Side-chain changes in a minibinder for a BolA family protein

The target was a eukaryotic BolA family transcriptional regulator.

Target sequence: MAQSFTGPQSEAISRKLGDALQPSRLQVVNESHLHAGHMGNPDGAADAETHFRVEVISEAFQGKPMVARHRMVYGLLQHELNSGVHALALKTKTPSEAGQ

Starting binder: QEEEDIEELFEYLLSDLRDEVIQILEKLAAETTSDYFRRIYKELVKILKENKDNSKEEVIKFFKENGASPETFVFLMLINMQ

Computed backbone of the complex, before any changes:
Amino acid sequence: MAQSFTGPQSEAISRKLGDALQPSRLQVVNESHLHAGHMGNPDGAADAETHFRVEVISEAFQGKPMVARHRMVYGLLQHELNSGVHALALKTKTPSEAGQ
Amino acid sequence: QEEEDIEELFEYLLSDLRDEVIQILEKLAAETTSDYFRRIYKELVKILKENKDNSKEEVIKFFKENGASPETFVFLMLINMQ
């Protein structure tokens, strides 16, 4: 955790999801260091931004099944997915589902 | 339940929608400015064309070796389908 890098992709992900979904909770964690040596992060660069774990809690997900929620998030981040982000691991919940 | 939905979509993409997936991957390979993504997309097309009857295990193995995600693949295909 203390060694994860926060750079331009992290900022763009946070901004786009914040603007579009108005989340009550948004956690964007760069996990690229866990994939050092893979083709997508072959050098294990300390500033790599290729793999993210993202938790989004938003009322915008109300009435939507998980596939629709995930599709919404992936669609919002299509540019990042085409320019350097190789993988997203998503959790998408409403505040009620998250016990809020 | 959520993992079952993603896995069902993954299998459906590799079977019933195989030709559409190949077309999307070829489009993405042509459009991307990333040498990494271009290579990934082209290798996936090769795997799909060479393993018509049983692509799932080969694709999963390829993803693990390259730090790619079945979930991300599923949704990347879905957002490019219409």
């Amino acid at each position: 955790m203390a060694q994860s890098f926060t750079g331009p992709q992290s900022e763009a992900i946070s901004r786009k999801l914040g603007d579009a979904l108005q989340p009550s909770r948004l956690q964007v964690v760069n996990e690229s260091h866990l994939h050092a040596g893979h083709m997508g992060n072959p050098d294990g660069a300390a500033d790599a931004e290729t793999h993210f774990r993202v938790e989004v809690i938003s009322e915008a997900f109300q009435g939507k099944p998980m596939v629709a929620r995930h599709r919404m998030v992936y669609g919002l981040l299509q540019h990042e997915l085409n320019s350097g982000v190789h993988a997203l691991a998503l959790k998408t919940k409403t505040p009620s589902e998250a016990g809020q | 339940q959520e993992e079952e939905d993603i896995e069902e979509l993954f299998e459906y993409l590799l079977s019933d929608l195989r030709d559409e997936v190949i077309q999307i991957l070829e489009k993405l390979a042509a459009e991307t400015t990333s040498d990494y993504f271009r290579r990934i997309y082209k290798e996936l097309v090769k795997i799909l064309k060479e393993n018509k009857d049983n692509s799932k295990e080969e694709v999963i193995k390829f993803f693990k070796e390259n730090g790619a995600s079945p979930e991300t693949f599923v949704f990347l295909m879905l957002i490019n389908m219409q």

All structures and binding changes here came from a model's prediction of each variant's interface, not from measurement.

The K64T + F75S variant was compared with the starting parent, and its predicted binding was far worse. The model could no longer place the binder reliably. F75 had nestled against target V67, H70, R71 and Y74, whereas K64 only grazed target H38. Trading that large ring for a small polar serine was the likelier cause, though the pair was not separated.

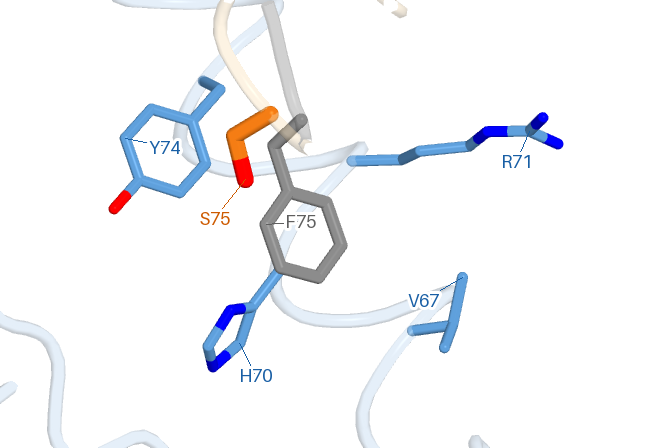
F75S beside target V67, H70, R71 and Y74, with the old side chain in gray, the new one in orange and target residues in blue. In every panel, a dashed line is a polar contact in that particular model; only those that persist from model to model count as bonds in the text.

D5Y, in helix 1, yielded a looser predicted binder. The aspartate had skimmed target M66 and V67. Tyrosine rested on V67, but binder L9 lost its own contact there, and binder E71 lost a hydrogen bond to target Y74. The ring may have displaced existing packing instead of adding to it.

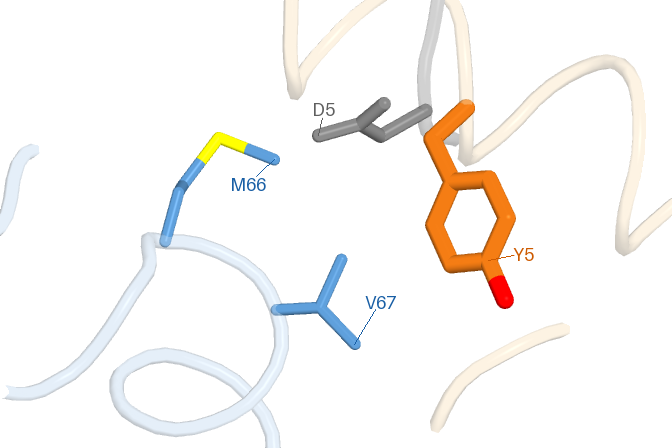
D5Y with target M66 and V67.

The E2D + E65Q variant looked neither better nor worse than the parent in the model. The shorter acid at position 2 still touched target M66, while glutamine at 65 gave up only faint contacts with target H38 and M39. The parent stayed.

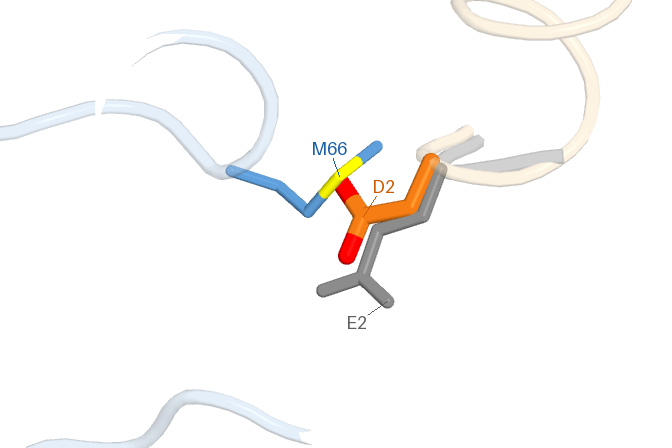
E2D with target M66.

Y36H + Y41R, both in helix 2, enhanced predicted affinity and became the new parent. Y36 had lain against target M39, G40 and H86, and the smaller histidine kept only H86. Y41 had hardly reached target N82, but arginine, a long and flexible donor, hydrogen-bonded to it. Binder N66 also gained a backbone-to-backbone hydrogen bond with target G40. The new bonds plausibly outweighed the lost packing, although neither substitution was tested alone.

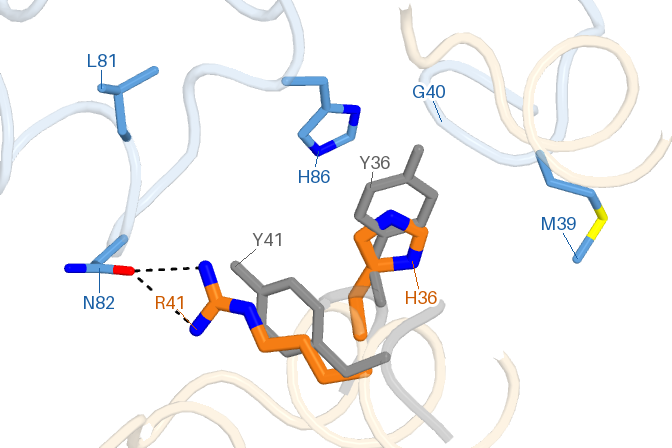
Y36H + Y41R with target M39, G40, L81, N82 and H86.

L78P likely made the binder much looser than the parent, and the model found no dependable binding arrangement. The backbone of L78 had hydrogen-bonded to target R71. Proline lacks an amide hydrogen and strains helices, so it probably distorted helix 4, which carried much of the interface.

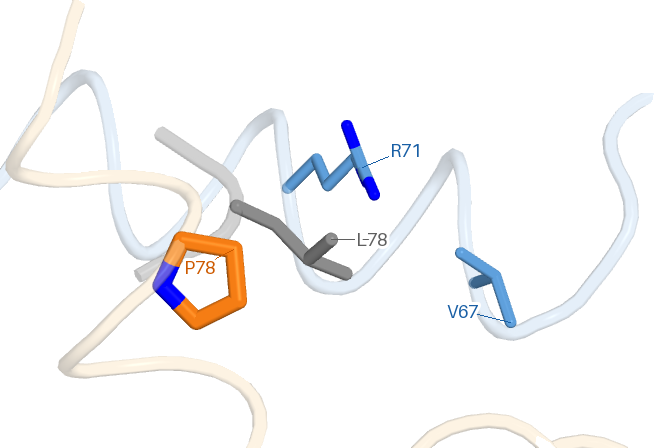
L78P with target V67 and R71.

The L9F + L28Q variant was judged far worse in predicted binding. Phenylalanine kept the leucine's contact with target V67, and glutamine lost a marginal one with target N82. Larger changes came in helix 2: binder I40 met target M39, but H36 left target H86, F37 left target S83, and R41 lost its bond to N82. Added bulk at 9 or a polar group at 28 may have shifted the helices.

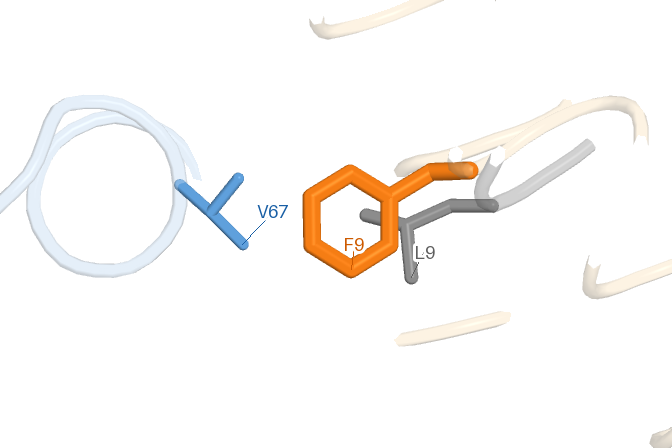
L9F with target V67.

L76F, in helix 4, gave a weaker binder in the model. The ring pressed against target L81 and N82, which leucine had only brushed, and binder E2 and H36 gained hydrogen bonds to the target backbone. However, binder L9, H36 and F37 lost contact with target V67, H86 and N82, respectively. The bulkier side chain seemed to gain its contacts at the expense of the overall fit.

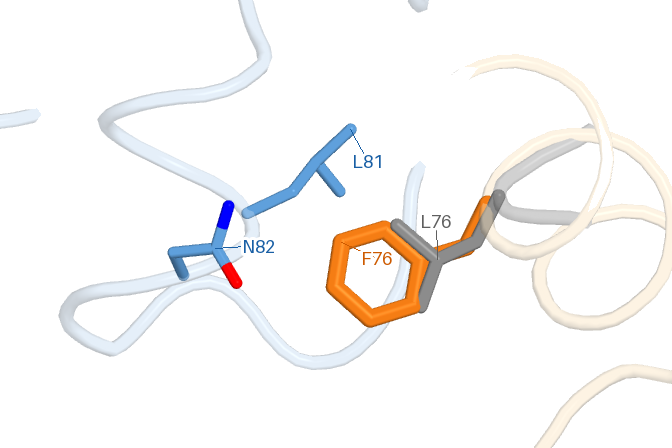
L76F with target L81 and N82.

The F37L + N66S variant looked like a far better binder in the prediction and replaced the parent. F37 had spanned target L81 through G84, plus H86, and leucine kept N82, G84 and H86. Serine dropped the asparagine's contact with target M39 but retained the backbone bond to G40. Meanwhile binder H36 left H86, settled against target P42 and T50, and hydrogen-bonded to the G84 backbone. Smaller side chains may have let the binder seat better among these loops, with the credit belonging to the pair.

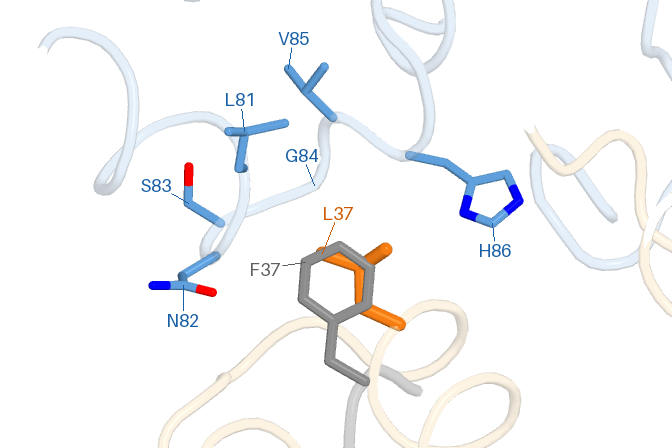
F37L with target L81 through H86.

I6E + L76M was neutral for predicted affinity and was not kept. Glutamate lost the isoleucine's contact with target M66, suggesting that this contact was dispensable. Methionine lay against target L81 as leucine had, and its flexible chain was perhaps easier to accommodate than the earlier rigid ring.

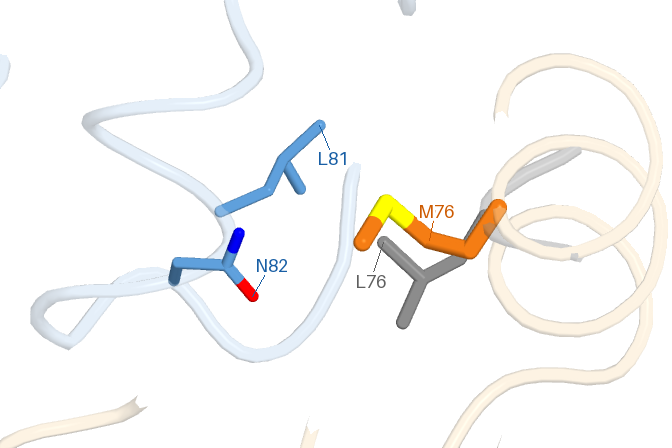
L76M with target L81 and N82.

L37Q + Q82R likely left binding neither tighter nor looser, so the parent stood. Glutamine at 37 traded most of the leucine's packing for hydrogen bonds to the backbone of target L81, G84 and V85. Binder T32 and T33 picked up target N82, but H36 lost target T50 and G84, so gains and losses may have cancelled. At the binder's last position, arginine merely lost a slight contact with target R71.

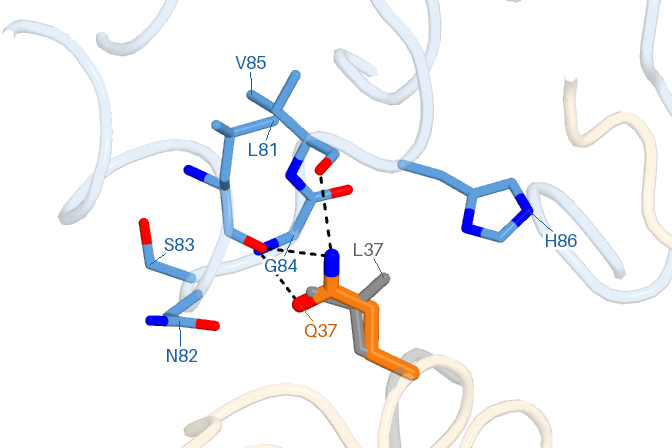
L37Q with target L81 through H86.

The E71D variant's predicted binding was judged equivalent to the parent's, and it was set aside. Glutamate had leaned on target H70 and Y74 and hydrogen-bonded to Y74 and the L90 backbone. The shorter aspartate scarcely reached Y74, and binder T72 lost its bond to that tyrosine too. The contacts did not explain why this cost so little.

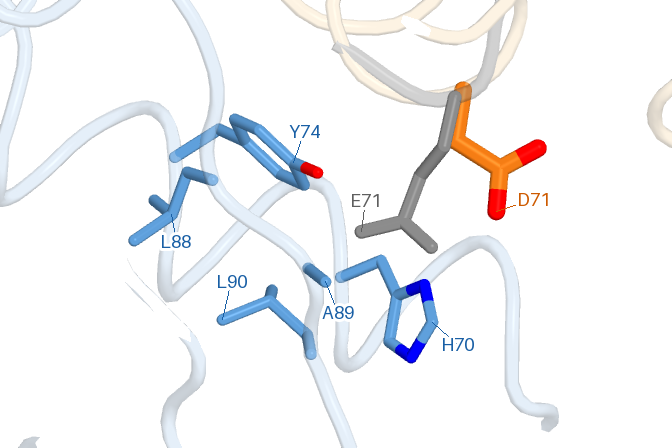
E71D with target H70, Y74 and L88 through L90.

E2R + F62L yielded a binder modelled as equal to the parent, which again remained. Arginine touched target M66 as glutamate had, despite the reversed charge, and leucine took over the ring's contact with target M39. Binder S66 gained contacts with target M39, H51 and H86 without evident benefit.

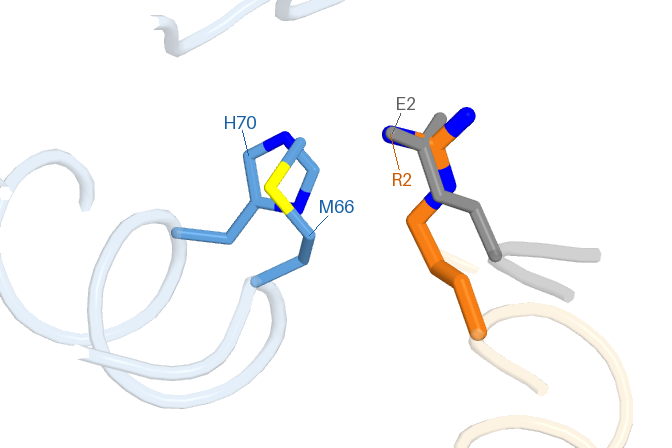
E2R with target M66 and H70.

The I40A variant looked like a better binder in the model and became the parent. Isoleucine had touched target M39 and H86, while alanine touched only M39, and binder H36 gained a hydrogen bond to the target G40 backbone. Since this substitution came alone, it was the clearest sign that less bulk in helix 2 suited these target loops.

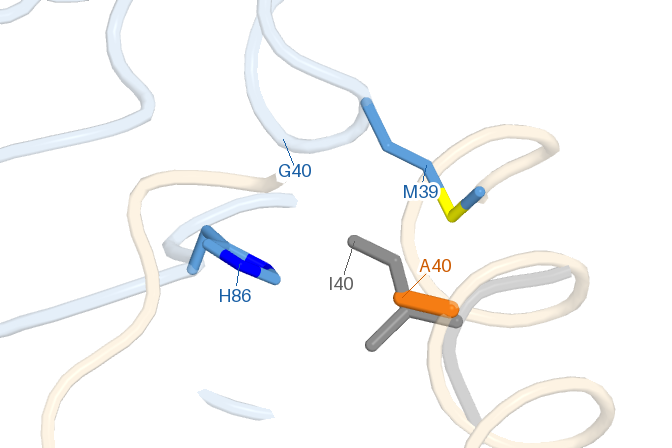
I40A with target M39, G40 and H86.

E2F + A40L reduced predicted affinity. Phenylalanine spread from target M66 onto V67 and H70, but binder I6 and L9 lost their contacts with M66 and V67. Leucine at 40 reached target H86 as isoleucine once had, and the bond from H36 to target G40 disappeared. Renewed crowding at 40 fitted the previous result, though the ring at 2 could also have contributed.

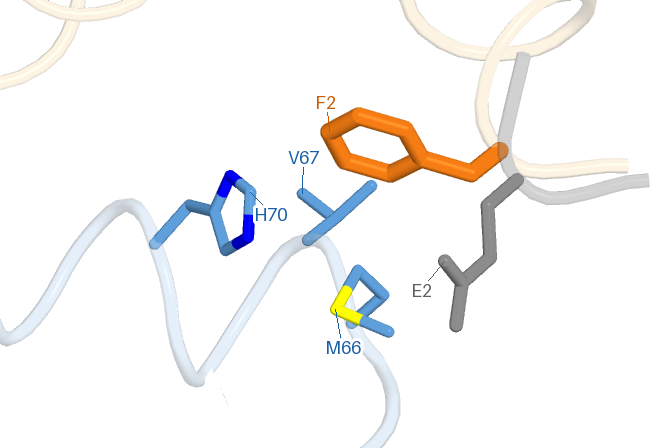
E2F with target M66, V67 and H70.

A68V + I79V likely made the binder looser than the parent. Valine at 79 kept the contacts with target Y74, G75 and Q78. Valine at 68, in the loop before helix 4, lost both the alanine's packing and its backbone bond with target H86. Nearby, binder S66 and G67 lost backbone bonds to target G40 and H51, and F62 left M39. That pointed to a branched side chain upsetting the loop, without clearing I79V.

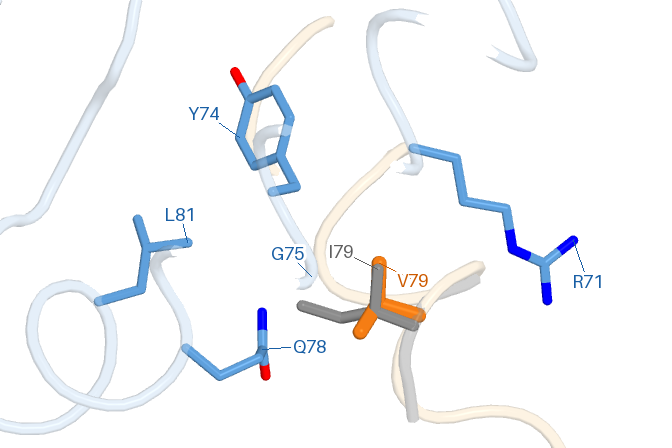
I79V with target R71, Y74, G75, Q78 and L81.

The F75M variant was judged worse in predicted binding. Methionine reached the same target residues, V67, H70, R71 and Y74, but binder A68 lost its backbone bond to target H86, and E71 swapped its bond with Y74 for one with H70. A flexible chain probably filled this site less well than a flat ring.

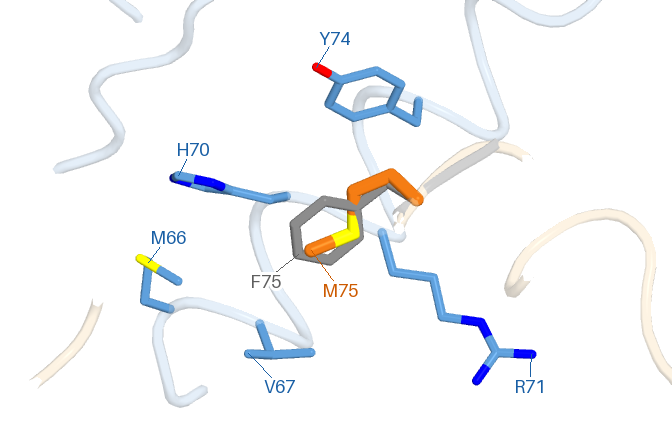
F75M with target M66, V67, H70, R71 and Y74.

The best design carried Y36H + F37L + I40A + Y41R + N66S. It was predicted to bind far better than the start, with a confidently modelled interface.

Final binder: QEEEDIEELFEYLLSDLRDEVIQILEKLAAETTSDHLRRARKELVKILKENKDNSKEEVIKFFKESGASPETFVFLMLINMQ

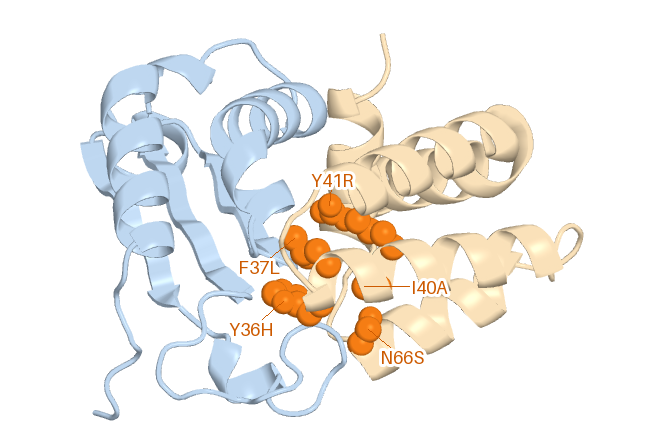
The final complex, with the target in pale blue, the binder in pale orange and side chains that differ from the start as orange spheres.

Overall, the predictions favored an intact helix 4, with an aromatic F75 against target V67, H70, R71 and Y74, flanked by T72 and I79. Against the target loops around M39 and G84 through H86, they favored modest side chains: histidine at binder position 36, leucine or glutamine at 37, and alanine at 40, along with an arginine at 41 able to hydrogen-bond to target N82. Small residues at binder positions 66 to 68 went with backbone bonds to target H38, G40, H51 and H86.

Binder positions 2, 6, 62 and 71 tolerated some change. The things to avoid were proline in helix 4, loss of the ring at 75, and new aromatics at 5 or 76. On evidence from paired substitutions only, rings at 2 or 9, glutamine at 28 and valine at 68 were also suspect.